A binder for this site on the HTH merR-type domain-containing protein faces a mixed chemical problem. The helices display leucine, methionine and phenylalanine side chains among lysines and glutamates, so a partner has to cover greasy surface without stranding the neighbouring charges away from water. The binder here is a nanobody. Nothing has been assayed: the structures and all effects on binding are a model's predictions.

Target sequence: MLTFTRGKLSKMSGVHIETIRFYENEGVLPEPKRAHNGYRLYDKKYVLMLSFITEARKLDFSLKEIREIIKSLFEKQSKTEAEQLLEQKVEDIQHSIQELKKRKAAIQLLTKQTIANIS

Starting nanobody: QVQLQESGGGLVQPGGSLRLSCAASGFTISVYNMSWVRQAPGEGREWVSSIYFLVGLTYYADSVKGRFTIARDNVKNTLYLLMDSLKSDDTAVYYCARADMWSLDLSWGQGTQVTVSS

Computed backbone of the complex, before any changes:
């Protein structure tokens, strides 16, 4: 089983060491096992977690949402729970789309009212 | 089973171009996060590029941005790395990798050697 130091994990995943430390501090990445000499040992699961975090950040997932999905997939190994979290995110996005449409319409109405009051 | 077979490596001069291929079997490439990783002599493996299936976005290491292009052909079930403006620092064994978050699996091919020298 391949294991990595944090430096090797950074090179392997393409994620900067500072970003990896940030995810550890925020609880997004779980605490790794430690070697006999006290160094953190990261395995291939951490490469997978970082890959997911990178993509999820682009999909407008919050750190809290990412933490819960990571816990479900890599700690609990519950695909069903992870799927439910993803389905909830799709629903949240759907509601946001509806709210943004309402905001667009309201701004368009305000623009018309402003023009009318100036004229 | 899951197999990844890299090809297309070789000896090229600085400034030259190569196209690496990774033929996949036992799974459908379009529904996985796929990556190229390289290993220079005496060094650990270094990430080069990824294509993520959820958003279809491509990502590149700073050292290869603007010179390398990752692509996939879903009909041929093949991942590509198009390498232009090759430098001696690009000399390495290049590996194709599949990341599967659902099965907790990270699979590798056997690699293809790229050597850039004058």
């Amino acid at each position: 089983m391949l294991t990595f130091t944090r430096g090797k994990l950074s090179k392997m995943s393409g994620v900067h060491i500072e970003t990896i430390r940030f995810y550890e501090n925020e609880g997004v990445l779980p605490e790794p096992k430690r070697a006999h000499n006290g160094y953190r040992l990261y395995d291939k699961k951490y490469v997978l977690m970082l890959s997911f975090i990178t993509e999820a950040r682009k999909l407008d997932f919050s750190l809290k949402e990412i933490r819960e999905i990571i816990k479900s997939l890599f700690e609990k190994q519950s695909k069903t729970e992870a799927e439910q979290l993803l389905e909830q995110k799709v629903e949240d996005i759907q509601h946001s789309i509806q709210e943004l449409k309402k905001r667009k319409a309201a701004i368009q109405l305000l623009t018309k009212q402003t023009i009318a009051n100036i004229s | 089973q899951v197999q990844l077979q890299e090809s297309g490596g070789g000896l090229v001069q600085p400034g030259g171009s190569l196209r690496l291929s990774c033929a996949a079997s036992g799974f459908t490439i379009s529904v996985y996060n796929m990556s190229w990783v390289r290993q220079a002599p005496g060094e650990g493996r270094e990430w080069v590029s990824s294509i993520y299936f959820l958003v279809g976005l491509t990502y590149y290491a700073d050292s290869v941005k603007g010179r390398f292009t990752i692509a996939r052909d879903n009909v041929k079930n093949t991942l590509y790395l198009l390498m232009d403006s090759l430098k001696s620092d690009d000399t390495a064994v290049y590996y194709c990798a599949r990341a599967d978050m659902w099965s907790l699996d990270l699979s590798w091919g056997q690699g293809t050697q790229v050597t850039v020298s004058s």

Residues are numbered sequentially along each chain, not by an antibody scheme. At the start, the nanobody's CDR3 lies against target residues including Leu48, Phe52, Leu73 and Phe74, while CDR1 and CDR2 gather around target Glu55. Framework tryptophans meet the target from Lys11 to Gly14. Each mutant carries one substitution in the best nanobody so far, the incumbent, and is compared with it.

Asp100Asn, in CDR3, is predicted to diminish binding. The aspartate only grazes target Leu48, and the mutant cannot be placed reliably. The amide keeps the shape and removes the charge, but such a marginal contact does not explain the loss.

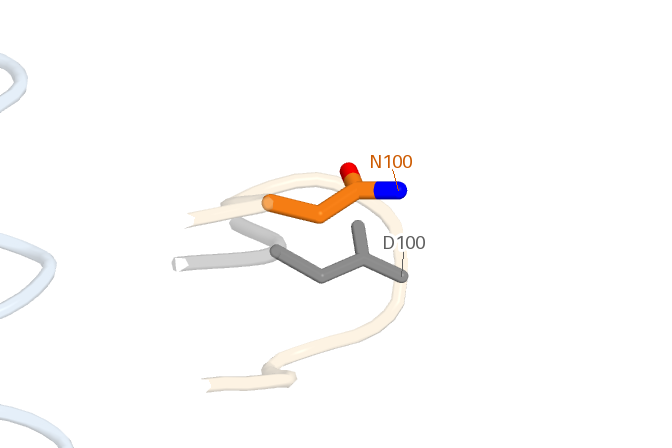
Asp100Asn is shown with the old side chain gray and the new one orange; target residues, blue in these close-ups, are too distant to appear here. Only one of the repeated predictions is pictured each time, with dashes for its possible hydrogen bonds; the description keeps to bonds found in a majority of the models.

With Leu104Ile, also in CDR3, predicted binding is greatly reduced. The leucine rests against target Phe74, whereas the isoleucine mutant has no dependable placement. The two are isomers, so I suspect shape: branching next to the backbone may fit poorly here.

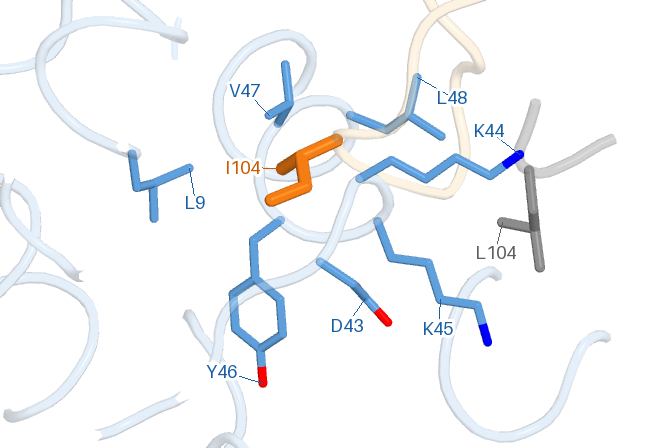
Leu104Ile is overlaid on the incumbent's pose, with target residues including Lys44, Lys45, Val47 and Leu48.

Met101Gly is far inferior by the score. This CDR3 methionine touches target Phe52, and glycine leaves no side chain to do so. The mutant's geometry is uncertain, but lost hydrophobic contact and a floppier loop are both plausible costs.

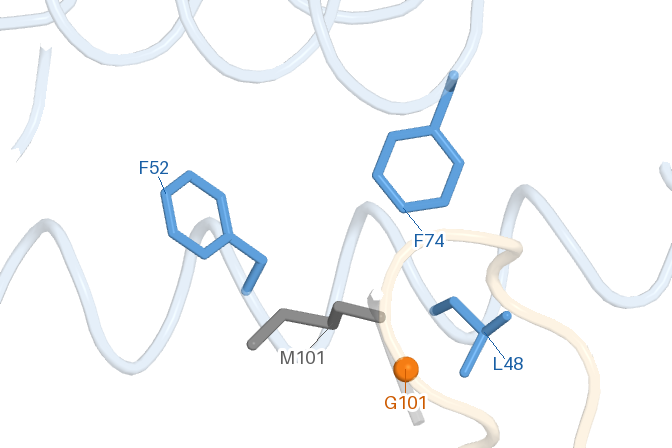
Met101Gly is overlaid on the incumbent's pose beside target Leu48, Phe52 and Phe74.

In CDR2, Val55Asp is predicted to diminish binding sharply. The valine contacts target Leu59 while its backbone hydrogen-bonds to target Glu55. No trustworthy arrangement emerges for the aspartate, which would presumably repel the glutamate and make a poor neighbour for the leucine.

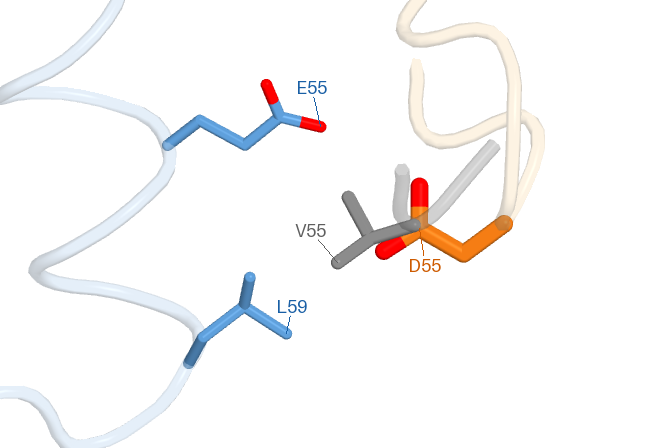
Val55Asp is superimposed on the incumbent's pose near target Glu55 and Leu59.

Tyr52Asp, in the same loop, is predicted to be very harmful. The tyrosine lies against target Thr54 and Glu55. The model cannot settle the mutant's position, but trading a broad ring for a short acid probably sacrifices packing and brings like charges together.

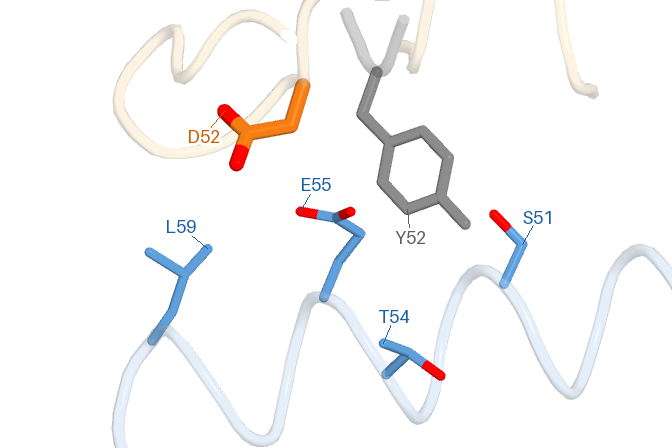
Tyr52Asp appears with target Ser51, Thr54, Glu55 and Leu59.

Leu104Tyr is inferior by the score. It replaces the leucine touching target Phe74 with a phenol whose contacts cannot be assigned with confidence. An aromatic ring alone seems insufficient, perhaps because the hydroxyl is costly to bury in nonpolar surroundings.

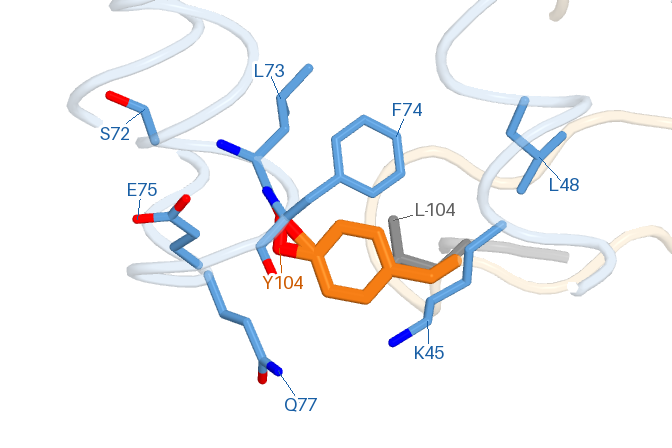
Leu104Tyr is drawn with target residues including Lys45, Leu48, Leu73 and Phe74.

Predicted binding is reduced by Leu106Glu, in CDR3. The leucine sits against target Lys44, Val47 and Leu48. A glutamate could in principle pair with the lysine, but no reliable structure supports that, and its charge probably suits the two aliphatic neighbours badly.

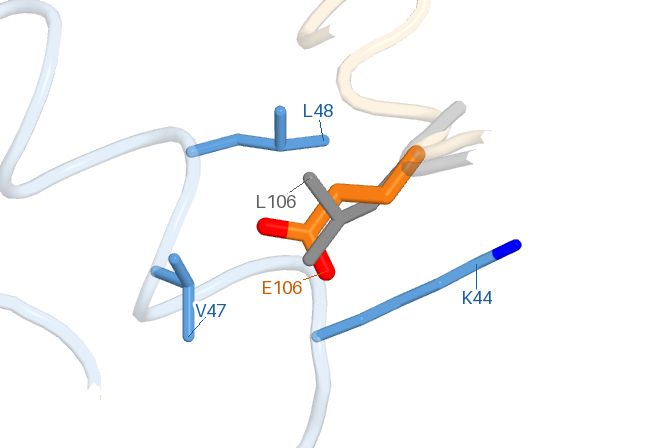
Leu106Glu is set onto the incumbent's pose next to target Lys44, Val47 and Leu48.

Leu104Trp is predicted to boost binding, and this mutant becomes the incumbent. Where leucine reaches only target Phe74, tryptophan spreads across target Lys45, Leu48, Met49, Leu73 and Phe74. Nanobody Met101 also picks up target Met49. The broad, mostly nonpolar indole apparently bridges two helical stretches of the target that leucine cannot span.

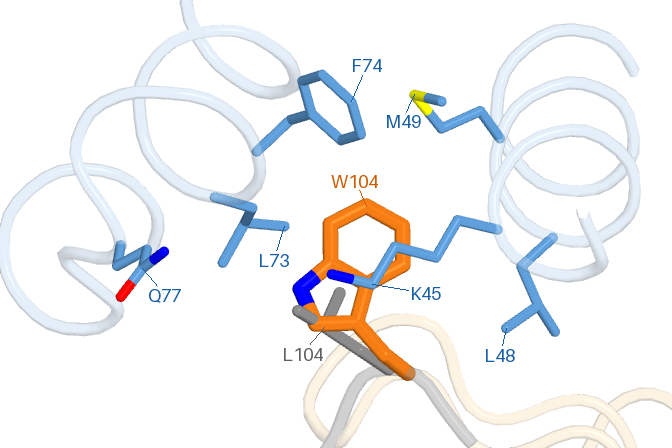
Leu104Trp is shown among target Lys45, Leu48, Met49, Leu73, Phe74 and Gln77.

On that Trp104 background, Leu106Trp is far inferior by the score. Leucine's fit against target Lys44, Val47 and Leu48 gives way to a complex the model cannot define. The side chain stays hydrophobic, so excess bulk or an unsuitable shape is the likelier fault.

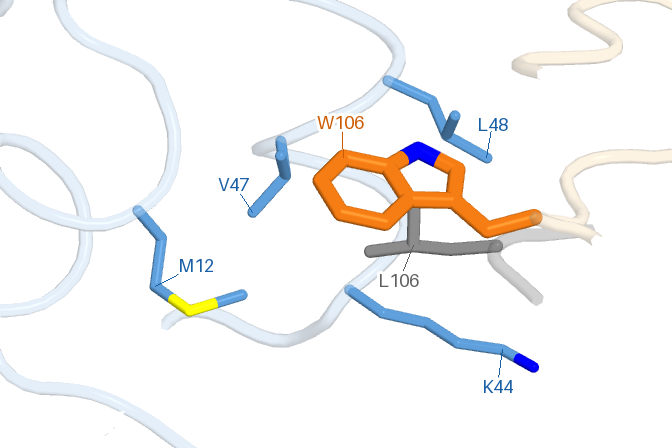
Leu106Trp appears beside target Met12, Lys44, Val47 and Leu48.

With Val55Thr, predicted binding is improved, and the substitution joins Trp104 in the incumbent. In the Trp104 model the valine touches only target Leu59. Threonine keeps that contact, leans on target Glu55 and restores the backbone hydrogen bond to it, while nanobody Leu57 gains contact with target Lys58. Threonine is close to valine in shape, with a hydroxyl in place of one methyl, which plausibly suits a spot between a leucine and a carboxylate.

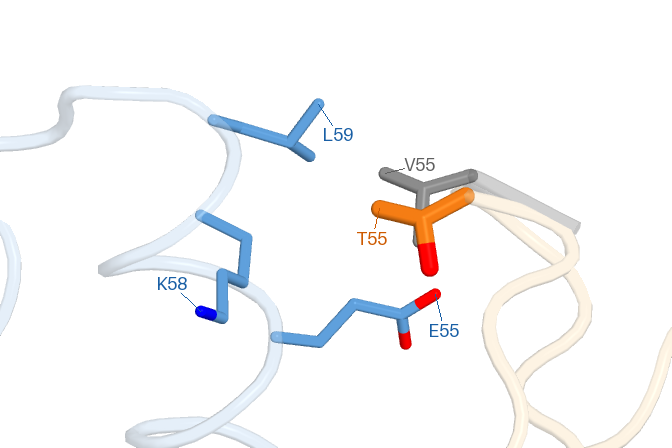
Val55Thr is drawn with target Glu55, Lys58 and Leu59.

Leu106Asp is predicted to be severely harmful. It removes the leucine covering target Lys44, Val47 and Leu48, and the resulting complex is poorly determined. As with glutamate, the likely problem is a carboxylate facing hydrocarbon, here with even less side chain available for packing.

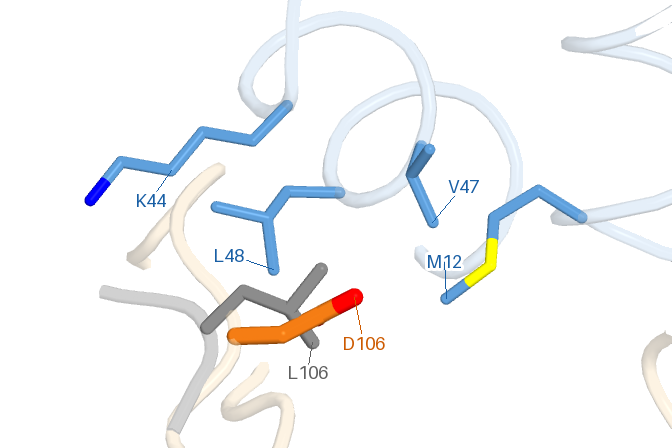
Leu106Asp is overlaid on the incumbent's pose with target Met12, Lys44, Val47 and Leu48.

Next door in CDR3, Asp105Leu leaves predicted binding much reduced. The aspartate forms a salt bridge with target Lys44 in the starting model, but in the incumbent it merely brushes that lysine and target Leu48. With the mutant's placement uncertain, these contacts do not account for so large an effect; the aspartate may contribute through electrostatics or loop conformation.

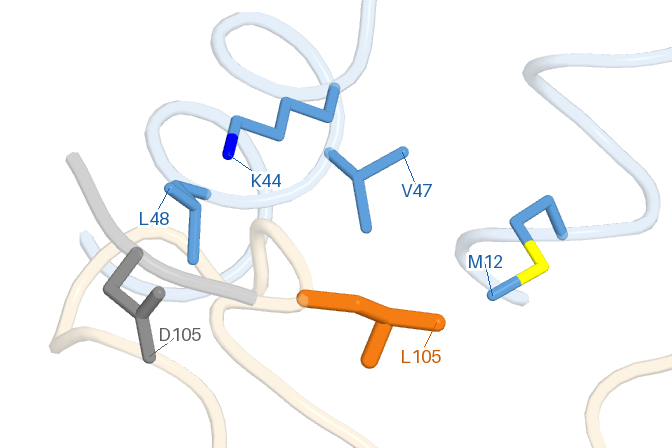
Asp105Leu is superimposed on the incumbent's pose near target Met12, Lys44, Val47 and Leu48.

Met101Arg is predicted to diminish binding greatly. In the incumbent, the methionine nestles among target Met49, Phe52, Ile70 and Leu73. The arginine mutant finds no convincing orientation, as one might expect if a charge is pushed into a hydrophobic pocket with nothing to neutralise it.

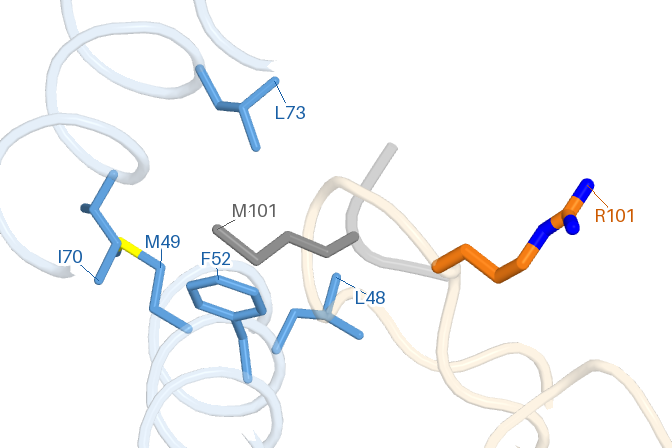
Met101Arg is set onto the incumbent's pose among target Leu48, Met49, Phe52, Ile70 and Leu73.

In CDR1, Asn33Ile is far inferior by the score. Asparagine hydrogen-bonds to target Ser51 and Glu55, whereas isoleucine simply touches the serine. CDR3 changes too: Met101 loses target Ile70, and Trp104 loses a backbone hydrogen bond it makes to target Lys44 in the incumbent. I infer that the amide both satisfies these polar groups and helps seat the whole nanobody.

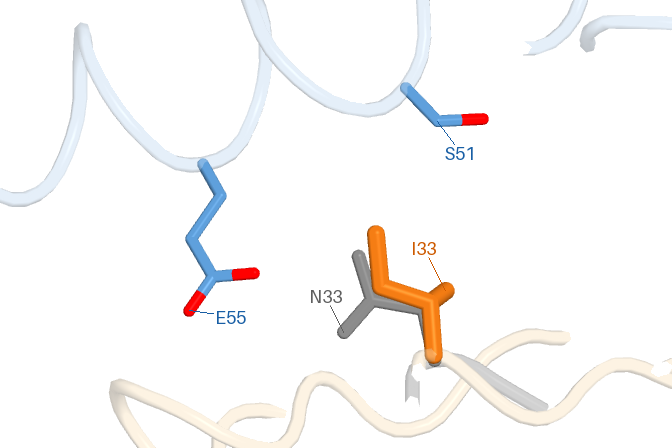
Asn33Ile is shown with target Ser51 and Glu55.

Trp104Val is predicted to be very harmful. Valine retains the backbone hydrogen bond to target Lys44 and contact with target Lys45, Leu48 and Phe74, but falls short of Met49 and Leu73. Nanobody Met101 meanwhile exchanges target Ile70 for Phe74. The small side chain probably underfills the site, and it shares isoleucine's branching near the backbone.

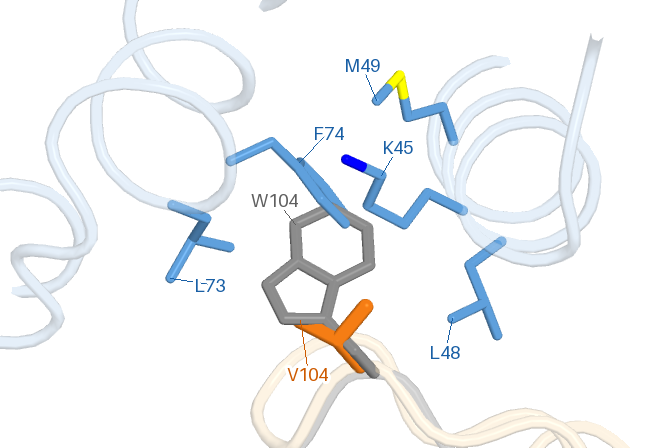
Trp104Val appears with target Lys45, Leu48, Met49, Leu73 and Phe74.

The reversion Trp104Leu is predicted to diminish binding. Of the tryptophan's target partners only Phe74 remains, the backbone bond to target Lys44 disappears, and nanobody Met101 lets go of target Met49. This mirrors the forward substitution and supports the idea that the indole's reach is what counts.

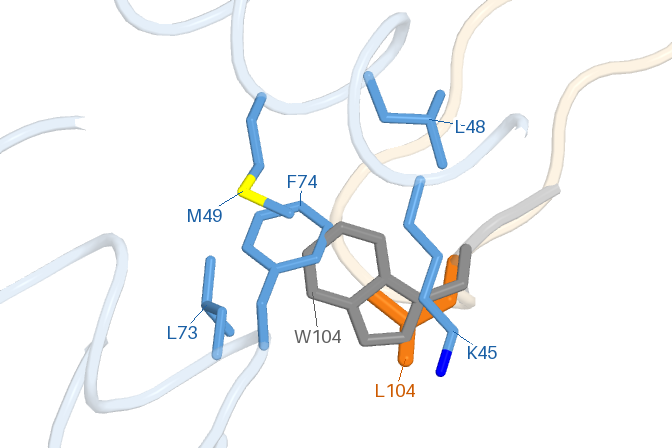
Trp104Leu is drawn against target Lys45, Leu48, Met49, Leu73 and Phe74.

Met101Phe is superior by the score and is carried forward with Thr55 and Trp104. The ring keeps methionine's contacts with target Met49, Phe52, Ile70 and Leu73 and adds Leu48. Neighbouring nanobody Trp102 gains target Ile69, but gives up target Glu83 and Lys79, including its backbone hydrogen bond to the lysine. A larger, more rigid hydrophobe seems to fill the pocket well enough to outweigh those losses.

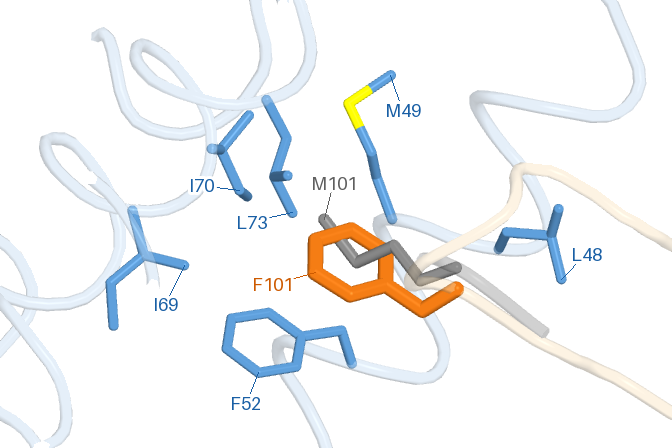
Met101Phe is shown among target Leu48, Met49, Phe52, Ile69, Ile70 and Leu73.

Predicted binding is reduced with Phe101Leu. Leucine still meets target Leu48, Met49, Phe52 and Leu73 but misses Ile70. Nanobody Trp102 also loses target Ile69, and nanobody Tyr59 loses target Thr54. The chemistry is compatible, so the shortfall is probably one of reach.

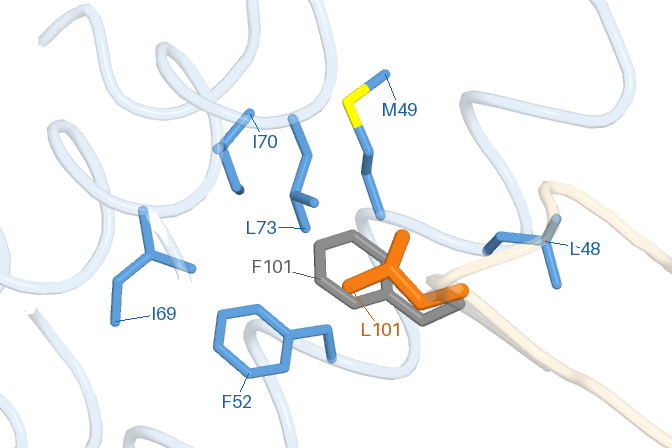
Phe101Leu appears with target Leu48, Met49, Phe52, Ile69, Ile70 and Leu73.

Tyr59Arg, in CDR2, leaves predicted binding essentially unchanged, and the incumbent stays. Tyrosine lies along target Thr54 and Lys58; arginine instead hydrogen-bonds to the backbone of target Gly14. Nanobody Asn33 and Thr55 gain hydrogen bonds to target Ser51 and Glu55 respectively, and nanobody Tyr52 settles against that serine. The new interactions appear to offset the lost packing.

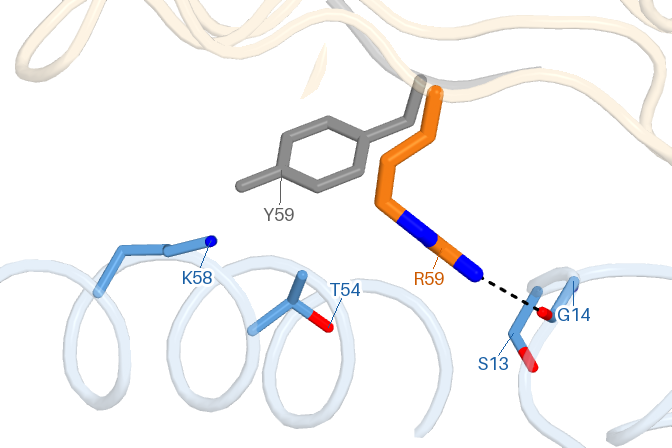
Tyr59Arg is drawn with target Ser13, Gly14, Thr54 and Lys58.

The best design overall combines Val55Thr, Met101Phe and Leu104Trp. It is far superior to the start by the score, although its interface is predicted with only moderate confidence.

Final nanobody: QVQLQESGGGLVQPGGSLRLSCAASGFTISVYNMSWVRQAPGEGREWVSSIYFLTGLTYYADSVKGRFTIARDNVKNTLYLLMDSLKSDDTAVYYCARADFWSWDLSWGQGTQVTVSS

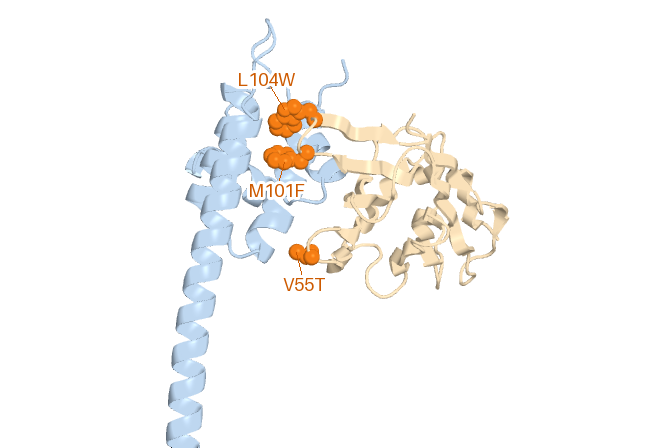
The whole final complex shows the target in pale blue and the nanobody in pale orange, with the side chains from Val55Thr, Met101Phe and Leu104Trp as orange spheres.

What the predictions favor against this target is a pair of large aromatics in CDR3, Phe101 and Trp104, covering the hydrophobic surface formed by target Leu48, Met49, Phe52, Ile70, Leu73 and Phe74. Smaller side chains fare worse at both positions, as do arginine at 101 and tyrosine at 104. Bulk is not welcome everywhere: nanobody position 106 prefers leucine to tryptophan or either acid. Nanobody Asp105 is worth keeping despite its sparse contacts. The nanobody's Trp47, Trp102 and Trp108 also line the modelled interface, though no mutant tests them.

Around target Ser51 and Glu55, the predictions favor neutral side chains that can hydrogen-bond, namely the nanobody's Asn33, Tyr52 and Thr55. They argue against acids at 52 and 55 and against replacing the amide at 33 with isoleucine, while nanobody position 59 accepts tyrosine and arginine about equally.